User: The target is the EthD domain-containing protein from Knufia, and the binder is an 89-residue minibinder.
Target sequence: MANLPPTTTGKPAESAQSKGLIRVTILTYRNPKLSEDEFHTHWSKIHSAKASFHLAKFGVISYRQYHTPSSLRNSLISQLPSLGKTESSVADYDGFVELIMPELACYEAALSDKDGYYRDVIAVDEAGFADMVRSKVTVGWVQGYVEGGEVVEVEHREGYINA
Starting binder sequence, the first template: MYTRKDLLELKFLLFEAFFEAGIKDEDYALGEAIAYVAEKFIEESNSSDDYSEESIQELVDELFESIKLDDPELKERVFDIIRDFYKSR

Predicted structure:
């Protein structure tokens, strides 16, 4: 799934970067060998440096780490009764990675780089701080409606939205 | 003077140099040492008007001592990376 169908277009002048983007999300669980503080510190201070320039080189246009420590999850759980929800509504991952790219081939190329940097540096590092059995990868497309605090006009791409 | 992006880039350049030299980070000691040295460089060069190439050599010496690595060619390359980073800003 490299590209969206040509029958959908973004507005040429205002939002070419937001049109037809692919998102890879990696739901990340902490490696049980690490404390929570060790996990979040390593990921943000060390892994980010191993990964960021490599991902950018291969066409990833956004790389963000979302950190969901137990303190924030517990705060959310304490609010659930006032929201009409139960504890089962709270996701239990320790964070996730957002990767935005113009096509999925960017991600594939980054993982399979000819020098083996991803395999030997990034993936090895990831296995040390993340639980590789529990962590999950998703792929989807991005549709933006509010950007920078403004409601934006975005043309939807057909063929990928089925009720 | 140095930004968060500059710090990220310096760490990456160092990780790349060790990768190209075949040095593995199997127990995270290398990753922690590189992060420490890069952070210390940024902090000290931003806060000191008399920061110098001798200051950089001291950091590189500290790094290689902390990881117990005797590799003069890699050490010189690491020095060159940090020195070039210092001169570019």
């Amino acid at each position: 799934m490299a590209n969206l169908p040509p029958t959908t277009t973004g507005k040429p002048a205002e939002s070419a970067q937001s049109k037809g983007l692919i998102r890879v999300t990696i739901l990340t669980y902490r490696n049980p060998k690490l404390s929570e503080d060790e996990f979040h510190t390593h990921w943000s201070k060390i892994h980010s440096a191993k990964a960021s320039f490599h991902l950018a080189k291969f066409g990833v246009i956004s790389y963000r780490q979302y950190h969901t420590p137990s303190s924030l999850r517990n705060s959310l759980i304490s609010q659930l009764p006032s929201l009409g929800k139960t504890e089962s509504s709270v996701a239990d991952y320790d964070g996730f990675v957002e990767l935005i790219m113009p096509e999925l081939a960017c991600y594939e190329a980054a993982l399979s780089d000819k020098d083996g940097y991803y395999r030997d540096v990034i993936a090895v590092d990831e296995a040390g701080f993340a639980d590789m059995v529990r962590s999950k990868v998703t792929v989807g497309w991005v549709q933006g409606y509010v950007e920078g605090g403004e409601v934006v006009e975005v043309e939807h791409r057909e063929g990928y939205i089925n009720a | 003077m140095y930004t968060r992006k500059d710090l990220l880039e310096l760490k990456f350049l160092l990780f790349e140099a060790f990768f190209e030299a075949g040095i593995k980070d199997e127990d995270y000691a290398l990753g922690e040492a590189i992060a420490y040295v890069a952070e210390k460089f940024i902090e000290e060069s931003n806060s000191s008007d008399d920061y110098s190439e001798e200051s950089i050599q001291e950091l590189v010496d500290e790094l290689f001592e902390s990881i117990k690595l005797d590799d003069p060619e890699l050490k010189e390359r690491v020095f060159d990376i940090i020195r070039d980073f210092y001169k570019s800003r």
Both the structures and the binding outcomes discussed here are computed; nothing has been measured. The first mutant combines F19S and E39D. What happens?

Model: In the template, binder Phe19 on helix 1 lies against target Gly116, Tyr117, Asp120 and Val121, while binder Glu39 on helix 2 only grazes target Lys45. The mutant is predicted to bind worse, so the template stays. Ser19 keeps just a light touch on Tyr117, Asp120 and Val121, and Asp39 has no lasting contact. A likely reason is that small, polar Ser cannot replace the broad nonpolar surface of Phe, though the pair doesn't separate the two effects.

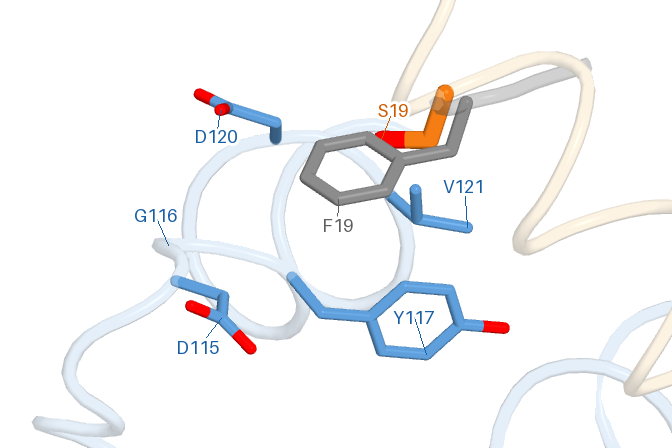
Close-up of F19S, with the old side chain in gray, the new one in orange and target residues Asp115, Gly116, Tyr117, Asp120 and Val121 in blue. Dashes in these pictures mark polar contacts in a single prediction; the text goes by what most predictions agree on, which may be fewer bonds.

User: On the same template, what do F15Y and A35W do together?

Model: Binder Phe15, on helix 1, rests on target Ala49 and Lys50; binder Ala35, on helix 2, meets target Ile46. By the model, this mutant is far less likely to bind, and the template is kept. Yet Tyr15 holds the same two contacts, and Trp35 reaches Lys45 as well as Ile46. The contacts don't explain the drop; crowding by the much larger Trp is one possibility.

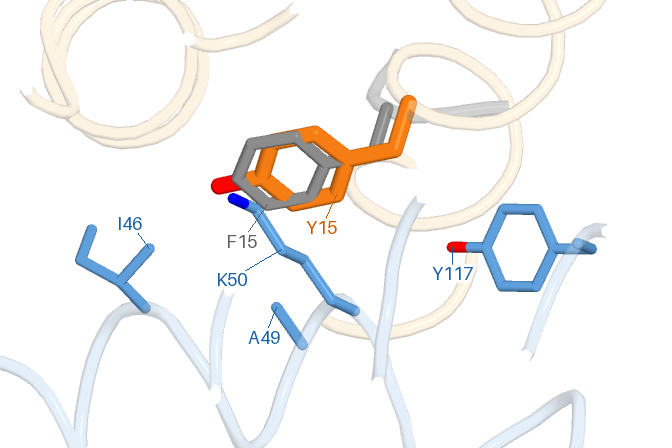
Close-up of F15Y, with target residues Ile46, Ala49, Lys50 and Tyr117.

User: And F12L with G31V?

Model: Binder Phe12 sits mid-helix 1 against target Phe53 and Tyr117. Binder Gly31, at helix 2, just brushes Ile46. The mutant underperforms in silico by a wide margin, leaving the template unchanged. The model finds no reliable placement for it, so no new contacts can be read. Perhaps Leu, lacking an aromatic ring, is a poor stand-in beside two aromatic target residues, but G31V may matter as much.

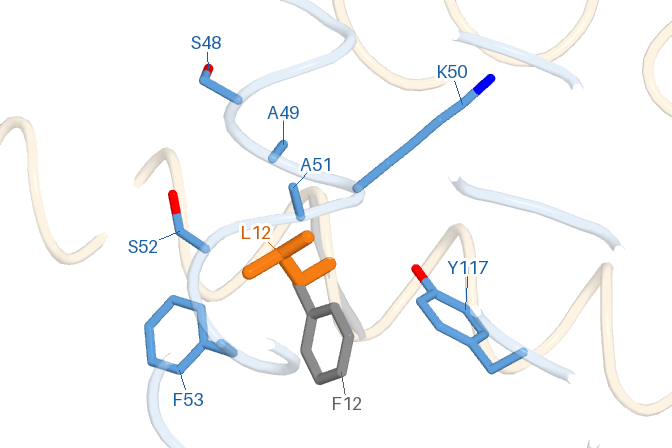
Close-up of F12L, laid onto the template's pose, with target residues including Ser48, Ala49, Phe53 and Tyr117.

User: Next come L8M and F15D.

Model: Binder Leu8 nestles against target Ser48, Ala49 and Phe53, one stretch of helix 1 away from Phe15 and its contacts with Ala49 and Lys50. Together the substitutions are computed to be strongly unfavorable, and the template carries on. Again the predicted placement is too uncertain to interpret. F15D puts a charge where a nonpolar ring had been, which plausibly hurts; L8M is a milder change whose share is unknown.

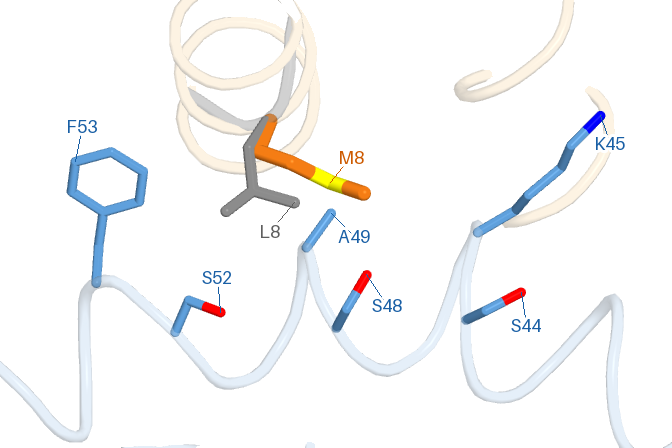
Close-up of L8M, laid onto the template's pose, with target residues including Lys45, Ser48, Ala49 and Phe53.

User: What if position 12 gets a larger ring and position 19 a polar chain, as F12W and F19Q?

Model: The residues replaced are Phe12, on target Phe53 and Tyr117, and Phe19, on Gly116, Tyr117, Asp120 and Val121. This mutant is predicted to bind far worse, so it is not carried forward. Trp12 retains both of its contacts. Gln19 touches Tyr117 and Val121 and hydrogen-bonds to Asp120 and to the backbone of Asp115, while Leu8 loses Ser48. Added hydrogen bonds evidently don't guarantee a better prediction; losing the ring at 19 may cost more.

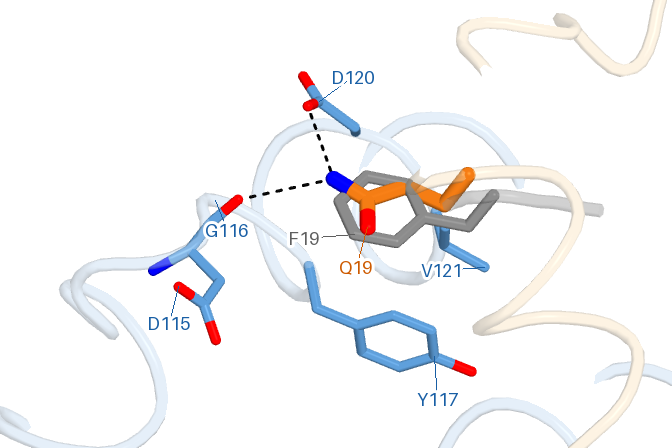
Close-up of F19Q, with target residues Asp115, Gly116, Tyr117, Asp120 and Val121.

User: Consider a triple mutant: E9W, D25M and G31I.

Model: Binder Glu9 lies along target Phe53. Asp25, in a loop, forms a salt bridge with target Lys50 despite having the like-charged Asp125 nearby, and Gly31 grazes Ile46. The triple mutant is far less likely to bind, by the model, and the template holds. No dependable pose emerges. D25M removes the charge that pairs with Lys50, a probable penalty, but the three effects can't be separated.

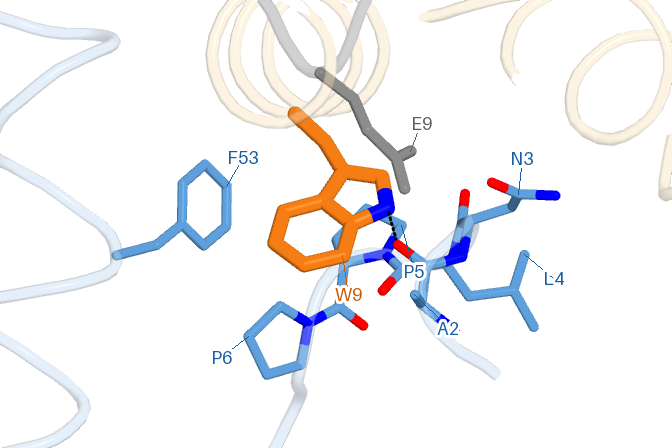
Close-up of E9W, with target residues Ala2 to Pro6 and Phe53.

User: Would E9Y, D25E and E39M fare differently, since D25E preserves the charge?

Model: The starting contacts are Glu9 on target Phe53, Asp25 paired with Lys50 and near Asp125, and Glu39 skimming Lys45. In silico, this mutant also underperforms badly, and the template remains. With no trustworthy pose, its contacts are unknown. Loss of charge at 25 can't be the cause here, though Glu's extra length might be; E9Y and E39M each remove a negative charge as well.

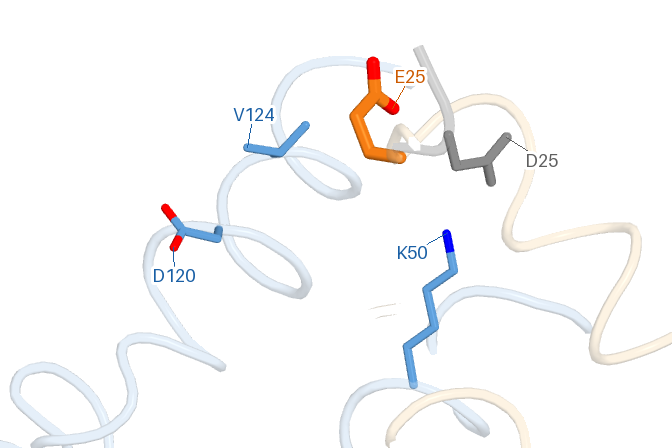
Close-up of D25E, with target residues Lys50, Asp120 and Val124.

User: Then E9R, F19K and E39L?

Model: Here Glu9 gives up its place on target Phe53, Phe19 its contacts with Gly116, Tyr117, Asp120 and Val121, and Glu39 its slight touch on Lys45. The combination is computed to be highly unfavorable, so the template doesn't change. The binder can't be placed with confidence. One plausible factor is that Lys19 trades an aromatic ring for a flexible charged chain, even with the oppositely charged Asp120 nearby.

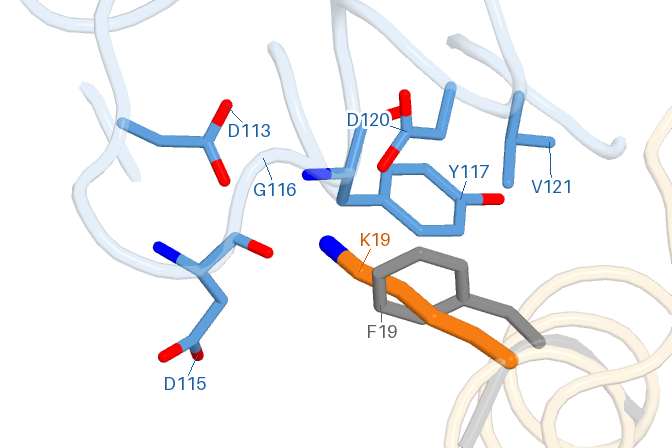
Close-up of F19K, laid onto the template's pose, with target residues including Asp115, Tyr117, Asp120 and Val121.

User: What about a nonpolar swap, F15L, alongside E39D?

Model: Phe15 covers target Ala49 and Lys50, and Glu39 makes only its light contact with Lys45. The mutant is predicted to bind far worse; the template stands. Its pose is unresolved. Leu is nonpolar but smaller than Phe and has no ring, so nonpolar character alone may not be enough at 15. E39D could also contribute.

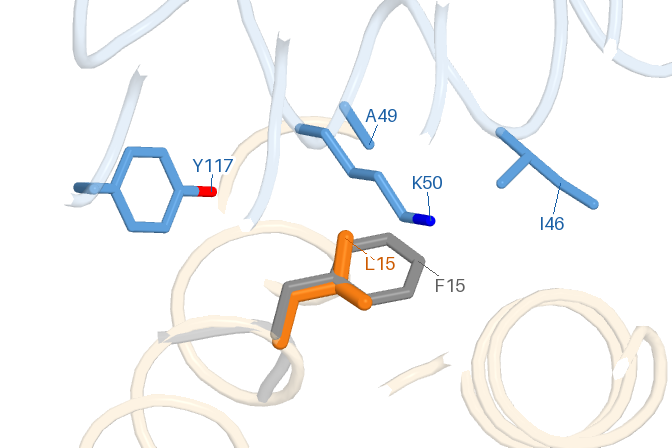
Close-up of F15L, laid onto the template's pose, with target residues Ile46, Ala49, Lys50 and Tyr117.

User: Now two positive charges and a small residue: F15R, F19K and G31A.

Model: The template has Phe15 on target Ala49 and Lys50, Phe19 on Gly116, Tyr117, Asp120 and Val121, and Gly31 near Ile46. This mutant is less likely to bind, by the model, and is dropped. The binder takes up a different pose: Arg15 and Lys19 have no steady target contact, and Ala31 lightly touches Ala49, Lys50 and Tyr117. Replacing two nonpolar rings with charged chains probably undermines the original docking.

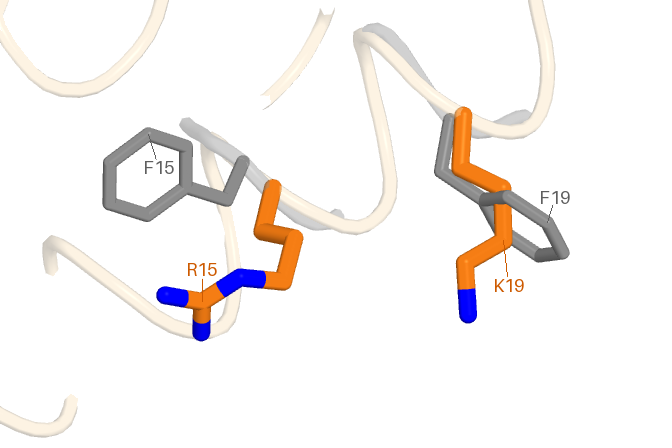
Close-up of F19K and F15R, with the template binder laid onto the mutant's pose and no target residue near enough to be drawn.

User: How does F19H do with A35S?

Model: Phe19 spans target Gly116, Tyr117, Asp120 and Val121; Ala35 sits on Ile46. The mutant outperforms the template in silico and becomes the new template. His19 contacts Asp115, Tyr117, Asp120 and Val121 and hydrogen-bonds to Asp120, while Ser35 brushes Lys45 and Ile46. Elsewhere, Phe12 reaches His54 and Glu16 forms a salt bridge with Lys57, though Leu8 loses Ser48. His may suit this spot by joining an aromatic ring to polarity, but A35S could share the credit.

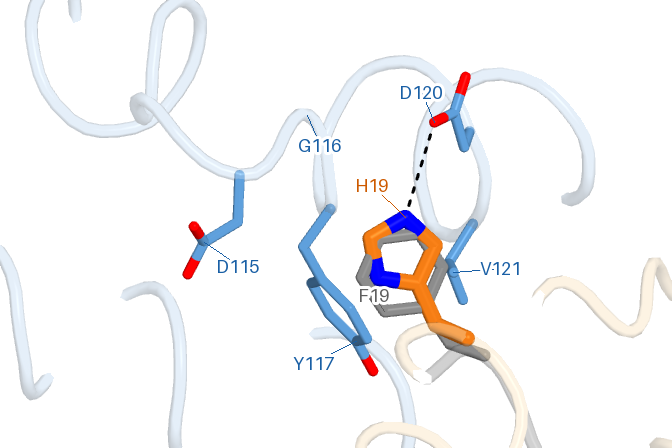
Close-up of F19H, with target residues Asp115, Gly116, Tyr117, Asp120 and Val121.

User: With His19 and Ser35 in place, what do L8Q and F12A do?

Model: Leu8 now rests on target Ala49, and Phe12 on Phe53, His54 and Tyr117. The mutant is computed to be unfavorable, so the template is retained. Gln8 keeps Ala49 and adds a hydrogen bond to Ser48, but Ala12 meets only Phe53. Lys5 also loses Phe53, and the Glu16–Lys57 salt bridge disappears. The small Ala side chain probably leaves too little contact surface, with L8Q's part unresolved.

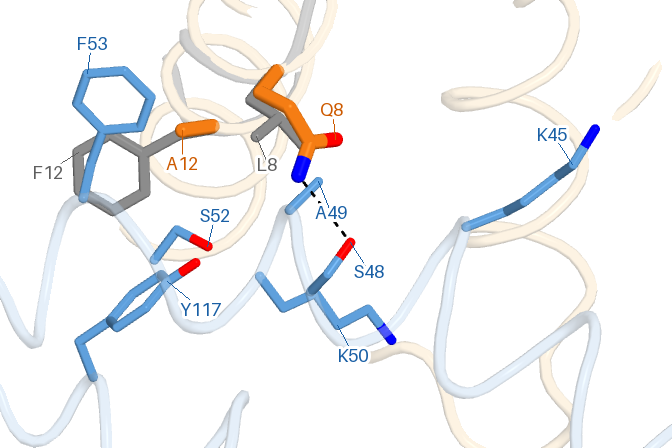
Close-up of L8Q and F12A, with target residues including Ser48, Ala49, Phe53 and Tyr117.

User: And F15N plus D25A?

Model: Phe15 contacts target Ala49 and Lys50, while Asp25 pairs with Lys50 and lies near Asp125. The result is predicted to bind worse, and the template persists. Asn15 keeps only Lys50; Ala25 touches Val121 instead. Binder Tyr28 also loses its contact with Asp125 and its hydrogen bonds to the backbones of Asp125 and Phe129. Loss of both the ring and the salt bridge would fit this outcome.

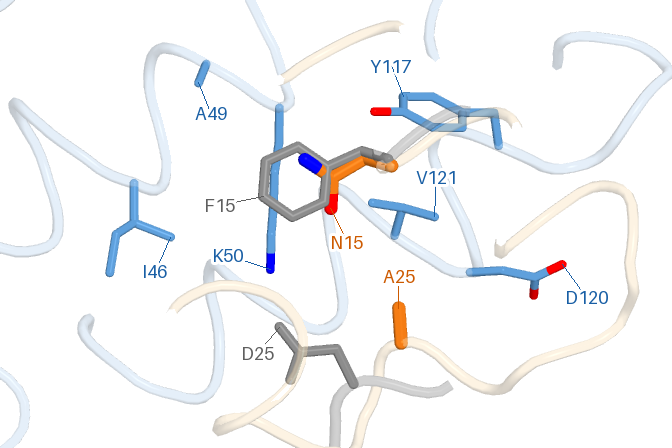
Close-up of F15N and D25A, with target residues including Ala49, Lys50, Tyr117 and Val121.

User: Try F12Y and Y28M.

Model: Phe12 touches target Phe53, His54 and Tyr117. Tyr28, in a loop, lies on His42, Asp125 and Gly128 and hydrogen-bonds to the backbones of Asp125 and Phe129. This mutant is more likely to bind, by the model, and serves as the template from here. Tyr12 preserves all three contacts; Met28 retains His42 and Gly128 but not the hydrogen bonds. The Glu16–Lys57 salt bridge and the His19–Asp120 hydrogen bond go too. The contacts therefore don't account for the gain, nor do they show which substitution brings it.

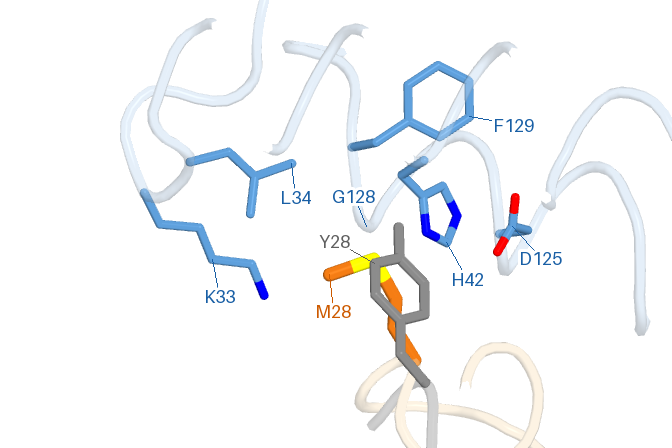
Close-up of Y28M, with target residues including His42, Asp125, Gly128 and Phe129.

User: On that template, G31I and E39D?

Model: Gly31 barely meets target Ile46 and Lys50, and Glu39 hardly reaches Lys45. The mutant underperforms in silico by a large margin and is set aside. Ile31 makes firmer contact with Ile46 and Lys50, and His19 regains its hydrogen bond to Asp120. However, Asp39 loses touch, Phe15 leaves Ala49, and the hydrogen bonds from Lys11 and His19 to the backbones of Lys45 and Asp115 vanish. Ile's added bulk may disturb its surroundings.

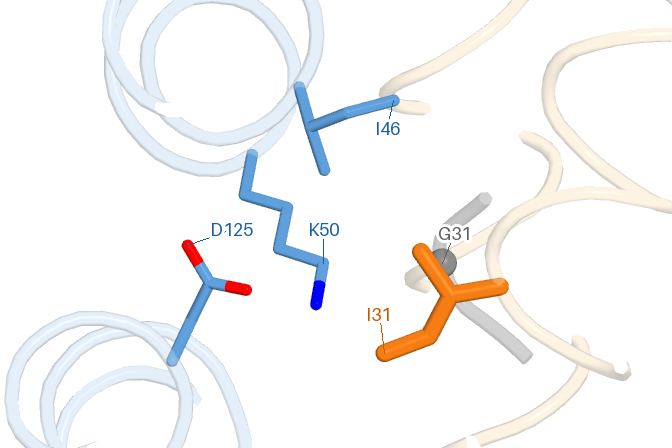
Close-up of G31I, with target residues Ile46, Lys50 and Asp125.

User: What do E16R, I42V and K87R give?

Model: Glu16, on helix 1, barely touches target Lys57 and Tyr117; Ile42 and Lys87 have no steady target contact. Together the substitutions are predicted to bind better, and all three are kept. Arg16 forms a salt bridge with Asp115 and lies on Tyr117, though its charge is close to that of Lys57. Val42 and Arg87 still don't contact the target. The new charge pairing is the likeliest reason, although no mutant tests E16R alone.

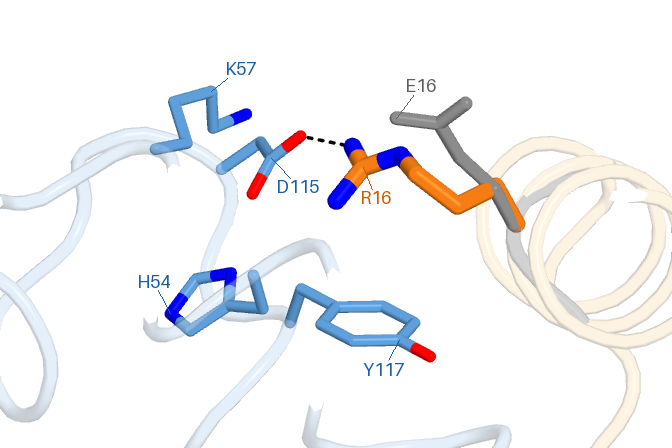
Close-up of E16R, with target residues His54, Lys57, Asp115 and Tyr117.

User: Which design stands at the end?

Model: The last template is the overall best, and it is predicted to bind far better than the starting design. It carries F12Y, E16R, F19H, Y28M, A35S, I42V and K87R.
Final binder sequence: MYTRKDLLELKYLLFRAFHEAGIKDEDMALGEAISYVAEKFVEESNSSDDYSEESIQELVDELFESIKLDDPELKERVFDIIRDFYRSR

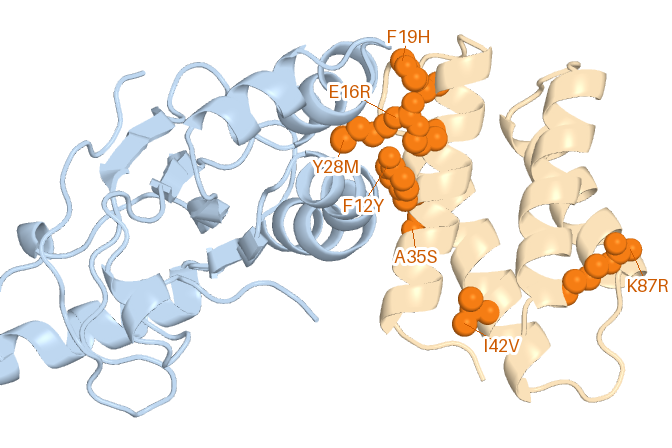
The whole final complex, with the target in pale blue, the binder in pale orange and the side chains that differ from the start as orange spheres.

User: So what does this target want from a binder?

Model: The predictions favor a helix 1 that presents a mostly nonpolar, partly aromatic face. Position 12 favors Phe or Tyr against target Phe53, His54 and Tyr117; mutants with Leu, Ala or Trp there all do worse. Position 15 favors Phe on Ala49 and Lys50, since every mutant that changes it loses ground. Leu8 is best kept, as Met and Gln appear only in losing mutants.

Position 19 seems to want a ring with some polarity: His appears in a winning mutant, while Ser, Gln and Lys don't. At 16, Arg can pair with Asp115. Glu9 and Asp25 are worth keeping, the latter for its salt bridge with Lys50. Met is accepted at 28 and Ser at 35, where Trp accompanies a large loss. Gly31 and Glu39 touch the target only lightly, yet no mutant that changes either one improves the prediction.

What to avoid, then, is charge at 15, loss of the ring at 12 or 19, and added bulk at 31. Nearly all of these substitutions were modelled in combination, so each lesson about a single position remains tentative.